Designing a nanobody against a Morganella AadA domain protein

The target is the adenylyltransferase AadA C-terminal domain-containing protein from Morganella.

Target sequence: MPLLNGDAAVIFDAVPQTDLKRAFSATLAQWNTPEDWENDECNIILALSRIAYTLTTWHIASKADAAAWLAESISDPQLQQLLQAAKHSYLTGESFPVSDKQAISCCILSLRALCDEKLS

Starting nanobody, numbered sequentially along the chain: EVQLVESGGGLVQPGRSLTLSCAASGFTLSFFIMGWYRQAPGKQRELVAAIDGGSTNYADSVKGRFTISRDNAKNSIYLQMNSLRPEDTALYYCARLIRIGGRYSADVWGQGTQVTVSS

Structure prediction before any mutation:
């Protein structure tokens, strides 16, 4: 059935997928080392959440909804905590905790790996 | 390449036990919710057991008889099946789970391992 669903992402799935995957791949390529996310950790975690959501569902979600979905979809407590903290900081304007730099790097690299898997 | 490989199925008499194994490659198993499904001939595939961090969940039909477990060092999950019954006869699948709309959905499947419970 070529019929369009009410979701814009579903409407575009057959035509723009290769272009969208290329754009996501280019975006992900920016985030390789801690220098790449220094002072931008929360925004990058939220962006990775939205990319993972789109690559998994082919729908679009807000930053907060994508982070919540991802926190419910993974099992690692540390990743869950960081995703929930990023959502909280986004919704409230409160500072995102950056004291555990290794946990943040692990989170970003793990989310990158999930996105890369979906792109391959 | 992301892959799940089941093993340990076979023919077994009612009342006996069997252990299924599922080895994951291409991803870190402990980061994900994992599950065992089964499909009997002519029936829909059903979730039998799930493991989410330290939490486990079971279908009512297998509670008290089946145990899901995880070995992070081997990147594997297991299903210990005790007190097997003929109605447990099915193709058993390992799956990596995600949540969509508050329900589990599998995004990676294994090929399945057959369990046949018969005298």
């Amino acid at each position: 059935m070529p019929l369009l669903n009410g979701d814009a992402a579903v409407i575009f799935d057959a035509v723009p997928q290769t272009d969208l995957k290329r754009a996501f791949s280019a975006t992900l390529a920016q985030w390789n080392t801690p220098e790449d996310w220094e002072n931008d950790e929360c925004n990058i975690i939220l962006a990775l959440s939205r990319i993972a959501y789109t690559l998994t569902t082919w729908h679009i979600a807000s930053k907060a909804d994508a982070a919540a979905w991802l926190a419910e979809s993974i099992s690692d407590p540390q990743l869950q905590q960081l995703l929930q903290a990023a959502k909280h900081s986004y919704l409230t304007g409160e500072s995102f905790p950056v004291s555990d730099k290794q946990a943040i790097s692990c989170c970003i690299l793990s989310l990158r790996a999930l996105c890369d898997e979906k792109l391959s | 390449e992301v892959q799940l490989v089941e093993s340990g199925g076979g023919l077994v008499q009612p009342g006996r036990s069997l252990t299924l194994s599922c080895a994951a490659s291409g991803f870190t198993l402990s980061f994900f919710i994992m599950g065992w499904y089964r499909q009997a001939p002519g029936k829909q595939r059903e979730l039998v057991a799930a493991i989410d961090g330290g939490s486990t969940n079971y279908a009512d039909s297998v509670k008290g008889r089946f145990t899901i477990s995880r070995d992070n060092a081997k990147n594997s999950i297991y299903l210990q099946m005790n007190s097997l019954r003929p109605e447990d006869t099915a193709l058993y699948y390992c799956a990596r789970l995600i949540r969509i709309g508050g329900r589990y959905s599998a995004d990676v499947w294994g090929q399945g391992t057959q369990v046949t419970v018969s005298s």

All structures and binding effects described here come from computation, not from experiment.

The first variant puts aspartate in place of the nanobody's Phe31, in CDR1, and is predicted to weaken binding greatly. Phe31 lies against target Asp76 and Ser110, and its backbone hydrogen-bonds to that of target Ser75. The variant has no reliably modelled pose, perhaps because it trades a nonpolar ring for a negative charge beside an acidic target residue. The starting design remains the baseline.

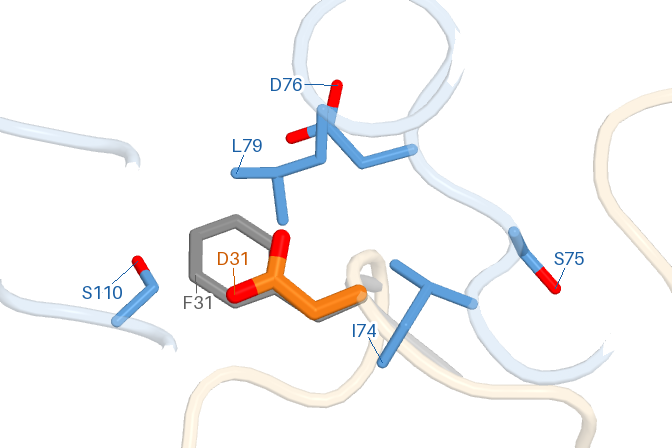
Aspartate in place of Phe31 near target Ser75, Asp76 and Ser110, with the old side chain gray, the new one orange and target residues blue. Throughout, dashed lines are the polar contacts of just the one model drawn; the text follows the consensus of the predictions, so the two can differ.

Glutamate in place of Arg96, in CDR3, is predicted to weaken binding sharply. The arginine forms a salt bridge with target Glu117, although it also sits near the positive Lys118. Reversing its charge probably turns that bridge into a repulsion, and the nanobody can no longer be placed with confidence.

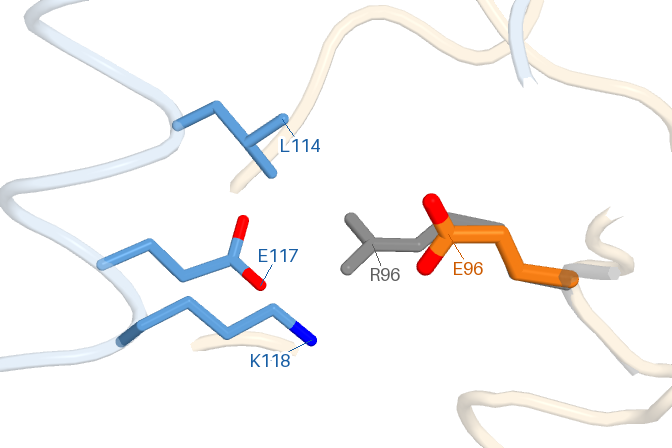
Glutamate in place of Arg96, overlaid on the baseline pose beside target Glu117 and Lys118.

Isoleucine in place of Phe31 is predicted to strengthen binding. The side chain now rests on target Ile74 instead of Asp76 and Ser110, while the backbone keeps its hydrogen bond to target Ser75 and adds one to Asp76. A smaller residue that is still nonpolar may let the two main chains fit together more closely. This variant becomes the baseline.

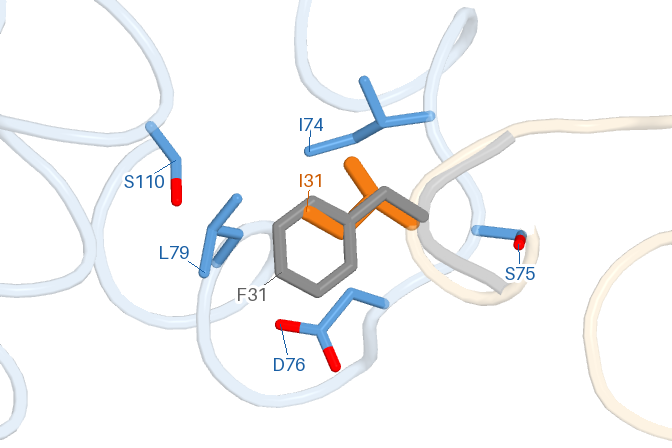
Isoleucine in place of Phe31, with target Ile74, Ser75 and Asp76.

Arginine in place of Ser30, alanine in place of Ile33 and threonine in place of Leu97 are together predicted to weaken binding severely. In CDR1, Ser30 grazes target Ser75 and Asp76, and Ile33 presses on target Ser73, which Leu97 of CDR3 only brushes. Shortening Ile33 could remove useful packing, but with no dependable pose and simultaneous mutations, the cause stays open.

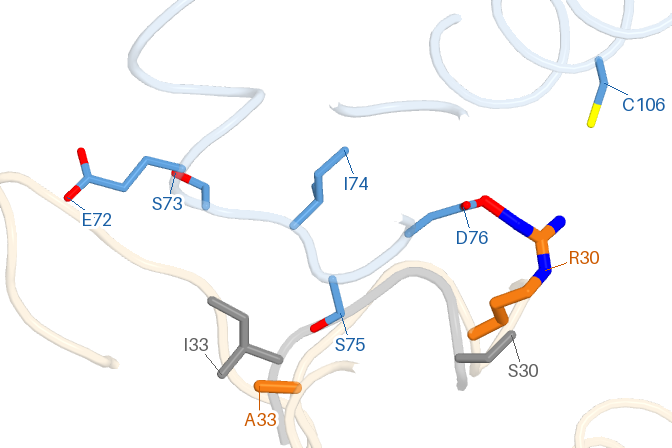
Alanine in place of Ile33 and arginine in place of Ser30, along target residues Glu72 to Asp76.

With tyrosine in place of Arg99, in CDR3, binding is predicted to weaken. Both residues make backbone hydrogen bonds with target Trp69 and Ser73 and lie against Glu72, and the ring adds packing on Ser73. However, the positive charge beside the acidic Glu72 is gone, and nanobody Ile31 loses its backbone bond to target Asp76. Either loss might outweigh the added packing.

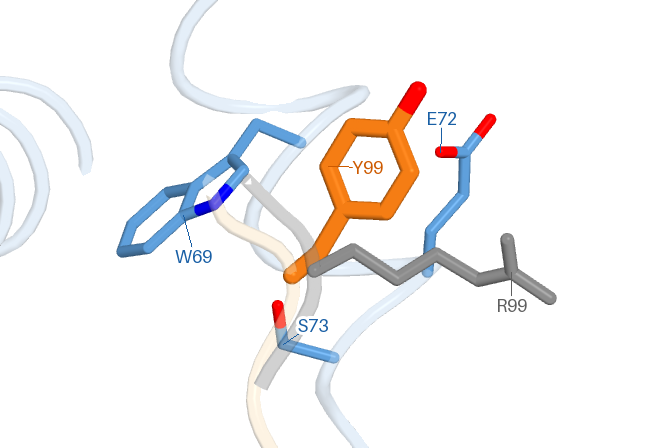
Tyrosine in place of Arg99, with target Trp69, Glu72 and Ser73.

Asparagine in place of Asp52, in CDR2, is predicted to strengthen binding. Either residue only skims target Ile74 and Ser75, so local contacts do not explain the gain. Elsewhere in the nanobody, Ile31 gains a backbone hydrogen bond to target Ser75, Ile98 meets target Thr56 and Arg99 forms a salt bridge with target Glu72, while Ile33 leaves target Ser73. Removing the charge may let the loops settle differently. The mutation is carried forward.

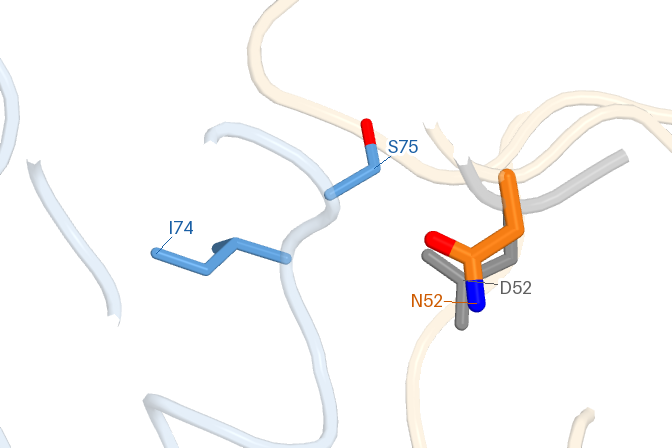
Asparagine in place of Asp52, with target Ile74 and Ser75.

A variant with histidine in place of Gly53, tyrosine in place of Ile98 and phenylalanine in place of Ile100 is predicted to strengthen binding. In CDR2, where glycine hardly reached target Ser75, His53 makes a backbone hydrogen bond with it and leans on target Pro77. In CDR3, Tyr98 keeps contact with target Thr56 and Trp69 but not Ser73, and Phe100 exchanges target Thr56 for Tyr53, Thr57 and His59.

Nanobody Asn52 and framework Arg70 also gain hydrogen bonds to target Ser75, and Ile33 returns to target Ser73. In exchange, nanobody Ser30 and Ile31 each give up a backbone bond to Ser75, and Ile31 leaves target Ile74. The larger rings plausibly cover more of the target, though this comparison cannot divide the credit. All three mutations join the baseline.

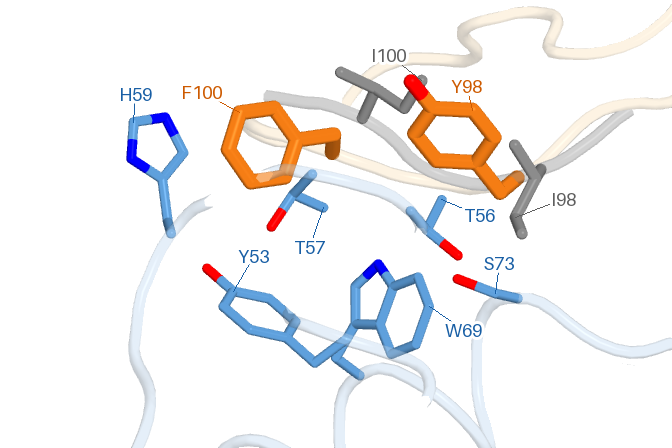
Tyrosine in place of Ile98 and phenylalanine in place of Ile100, with target Tyr53, Thr56, Thr57, His59 and Trp69.

Combining asparagine in place of Phe32, serine in place of Asn52 and lysine in place of Tyr98 is predicted to weaken binding greatly. In the baseline, Phe32 of CDR1 covers target Leu114, Asn52 bonds to target Ser75, and Tyr98 rests on target Thr56 and Trp69. No trustworthy pose emerges, possibly because polar side chains replace aromatic packing in two loops at once.

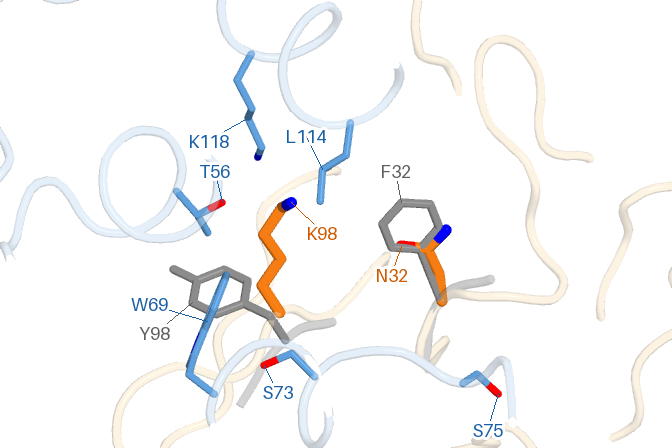
Lysine in place of Tyr98 and asparagine in place of Phe32, overlaid on the baseline pose near target Thr56, Trp69 and Leu114.

Aspartate in place of Asn57, in CDR2, is predicted to leave binding about the same. Neither residue makes lasting contact with the target, which probably explains why the new charge is tolerated. The baseline keeps asparagine.

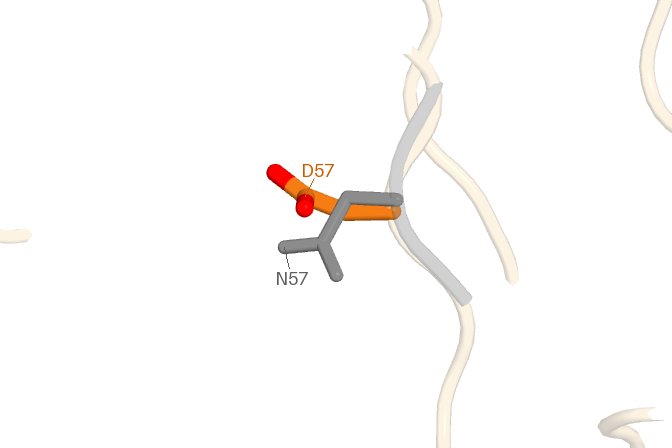
Aspartate in place of Asn57, with no target residue near enough to draw.

Methionine in place of Ile31, glutamate in place of Phe32 and serine in place of Asn52 are jointly predicted to weaken binding severely. Ile31 and Phe32 sit against target Leu79 and Leu114, respectively, and Asn52 bonds to target Ser75. A charge facing leucine is a likely liability, but the variant's placement is uncertain and the other mutations may contribute.

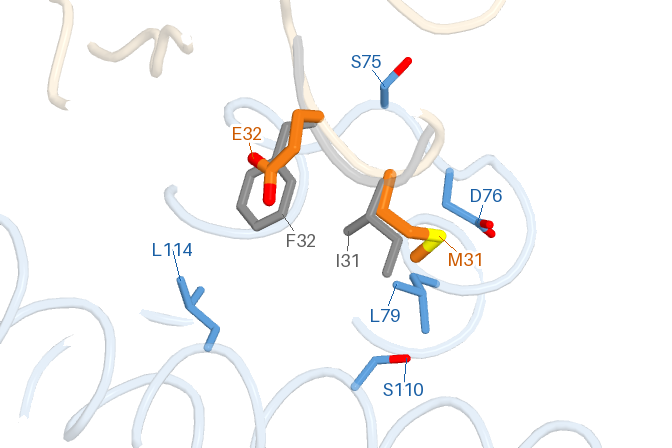
Methionine in place of Ile31 and glutamate in place of Phe32, overlaid on the baseline pose near target Ser75, Leu79 and Leu114.

With glutamine in place of Ile33, tyrosine in place of Arg96 and serine in place of Phe100, binding is predicted to weaken sharply. The replaced residues supply packing on target Ser73, the salt bridge to target Glu117, and the ring against target Tyr53, Thr57 and His59. Disturbing all these separate contacts may be why no convincing pose is found.

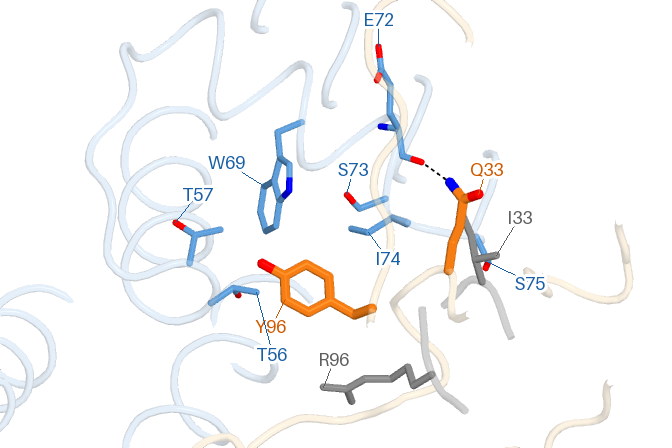
Glutamine in place of Ile33 and tyrosine in place of Arg96, with target residues including Trp69, Ser73 and Ser75.

Restoring isoleucine in place of Tyr98 is predicted to weaken binding. Isoleucine still meets target Thr56 and Trp69 and even regains Ser73, but nanobody Phe100 loses touch with target Tyr53 and His59. This reversal isolates a benefit of the tyrosine, which may come partly from positioning the nearby phenylalanine.

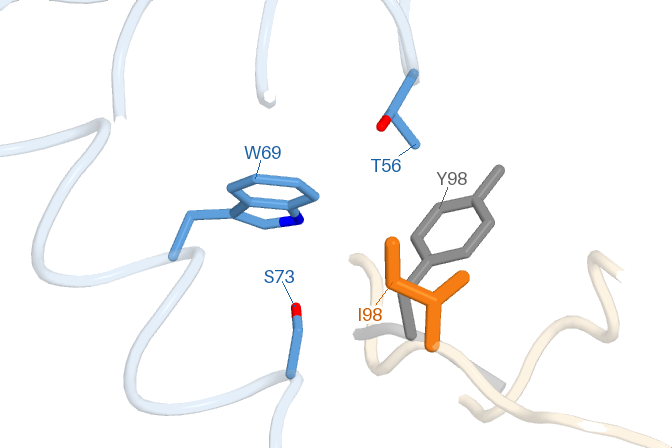
Isoleucine in place of Tyr98, with target Thr56, Trp69 and Ser73.

Asparagine in place of Tyr98 is predicted to weaken binding greatly. It reaches target Trp69 but not Thr56, and nanobody Phe100 picks up target Trp69 while losing His59. A short, polar side chain seems unable to fill the space that the ring occupies.

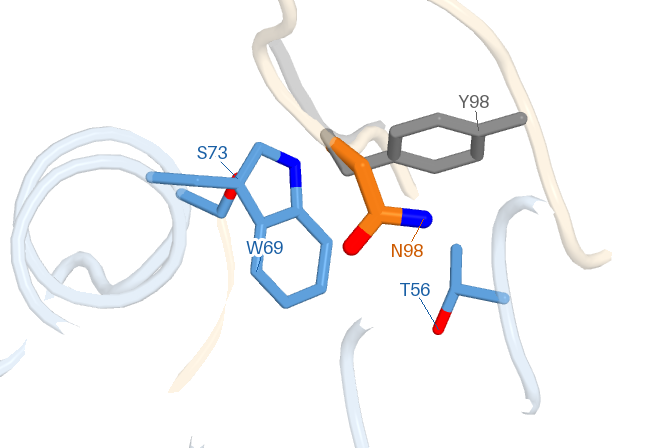
Asparagine in place of Tyr98, with target Thr56, Trp69 and Ser73.

A variant carrying serine in place of Phe27, valine in place of Ile33 and threonine in place of Tyr98 is predicted to weaken binding severely. Phe27, in CDR1, makes only glancing contact with target Glu117, whereas Ile33 sits on target Ser73 and Tyr98 on target Thr56 and Trp69. Each mutation removes bulk, which could cost packing or loop support, but the pose is too uncertain to tell.

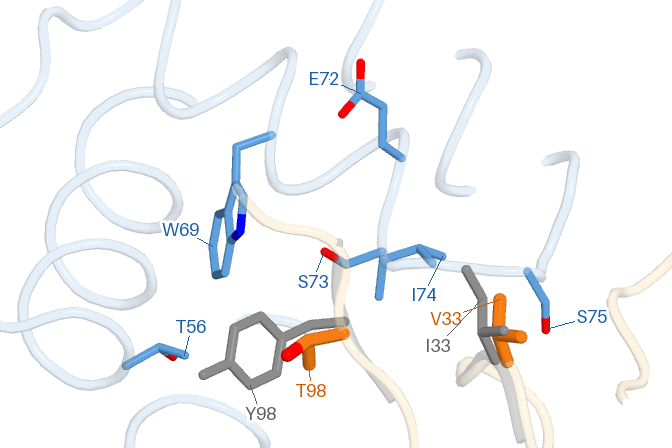
Valine in place of Ile33 and threonine in place of Tyr98, with target Thr56, Trp69 and Ser73.

Glutamine in place of Phe32 is predicted to weaken binding sharply. The ring's packing against target Leu114 gives way to faint contact with Leu114 and Ser75, and new packing of nanobody Ile31 on target Asp76 does not compensate. As a single mutation, this gives clearer evidence that the leucine favors a large nonpolar partner.

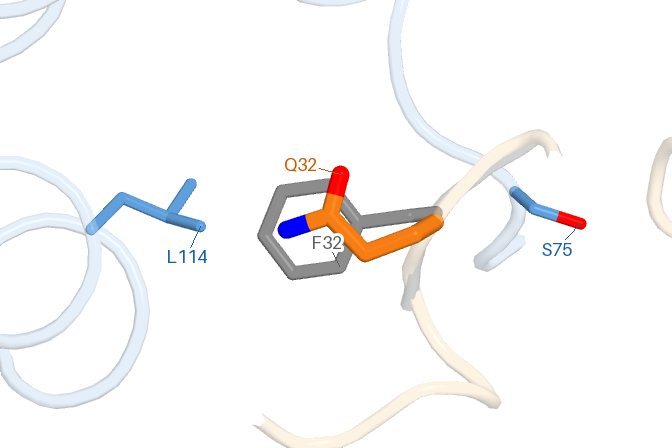
Glutamine in place of Phe32, with target Ser75 and Leu114.

Putting tryptophan in place of Asn52 is predicted to weaken binding. The ring lies against target Ser75 without making the asparagine's hydrogen bond, although nanobody Ser30 regains a backbone bond to that serine. A compact, neutral amide appears to suit this polar spot better than bulk does.

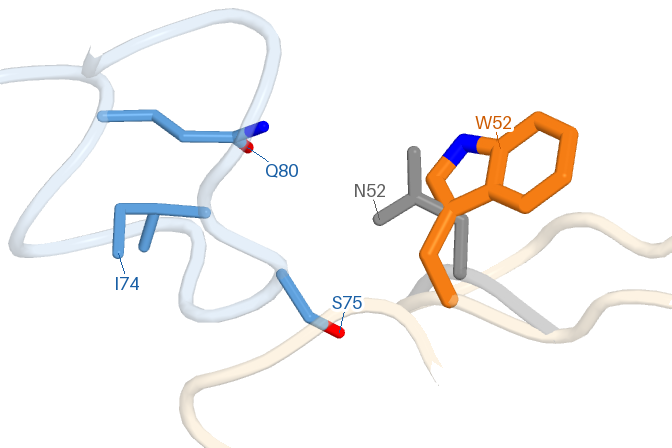
Tryptophan in place of Asn52, with target Ile74, Ser75 and Gln80.

Together, arginine in place of Ser30, serine in place of Phe32 and tyrosine in place of Phe100 are predicted to weaken binding greatly. Arg30 gains a salt bridge with target Asp76, and Tyr100 keeps the ring's packing while adding a hydrogen bond to target His59. Ser32, however, loses target Leu114. That loss is the likeliest cause, given the result with glutamine at the same position, and the new polar bonds do not rescue the variant.

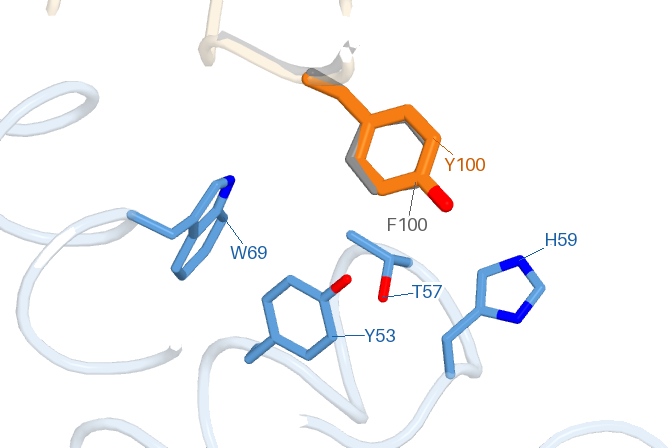
Tyrosine in place of Phe100, with target Tyr53, Thr57 and His59.

Threonine in place of Tyr98, on its own, is predicted to weaken binding severely. It touches target Trp69 and Ser73 but misses Thr56. Asparagine also misses Thr56, whereas isoleucine reaches it and costs less, which suggests that this position needs to span target Thr56 and Trp69.

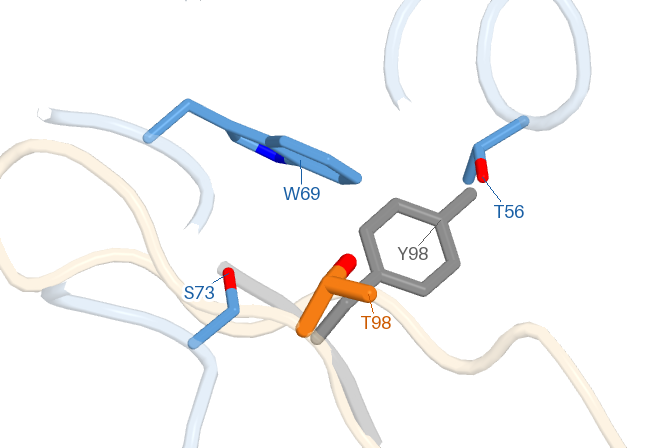
Threonine in place of Tyr98, with target Thr56, Trp69 and Ser73.

Tyrosine in place of Asp107, in CDR3, is predicted to weaken binding sharply. The aspartate forms a salt bridge with target Lys118 despite lying near the like-charged Glu117. The variant has no well-defined pose, so the bridge probably matters more than any relief from repulsion.

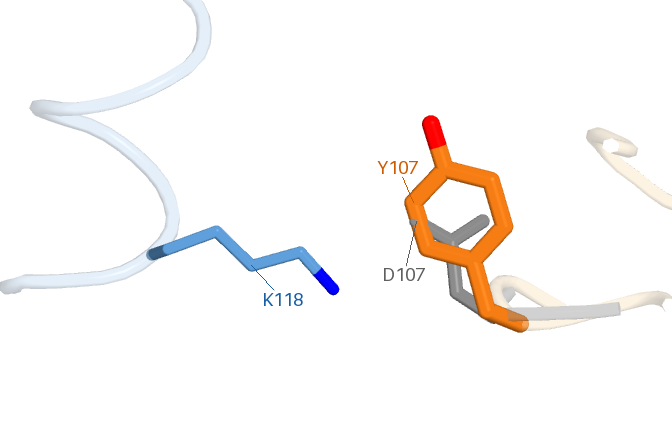
Tyrosine in place of Asp107, with target Lys118.

The best design is therefore the baseline carrying Ile31, Asn52, His53, Tyr98 and Phe100. It is predicted to bind far more strongly than the starting nanobody, and its interface is modelled with confidence.

Final sequence: EVQLVESGGGLVQPGRSLTLSCAASGFTLSIFIMGWYRQAPGKQRELVAAINHGSTNYADSVKGRFTISRDNAKNSIYLQMNSLRPEDTALYYCARLYRFGGRYSADVWGQGTQVTVSS

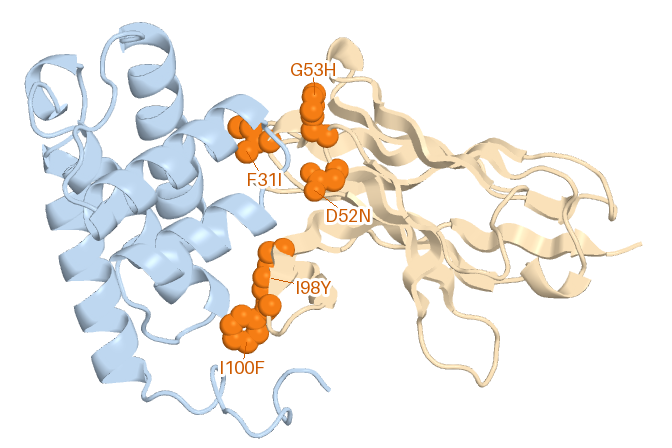
The final complex, with the target pale blue, the nanobody pale orange and side chains that differ from the start as orange spheres.

Against this target, the predictions favor aromatic packing: nanobody Phe32 on target Leu114, Tyr98 across target Thr56 and Trp69, and Phe100 against target Tyr53, Thr57 and His59. Around the target's Ser75 loop, they favor nonpolar Ile31, with its backbone hydrogen bond, and neutral Asn52, with Ile33 and His53 alongside. The separate worth of nanobody Ile33, His53 and Phe100 remains untested. They also favor matched charges, with nanobody Arg96 facing target Glu117, Asp107 facing target Lys118, and Arg99 beside target Glu72.

The nanobody changes they disfavor are acidic residues at 31 or 52, tryptophan at 52, polar replacements for Phe32, smaller side chains at 98 and the loss of either salt bridge to target Glu117 and Lys118.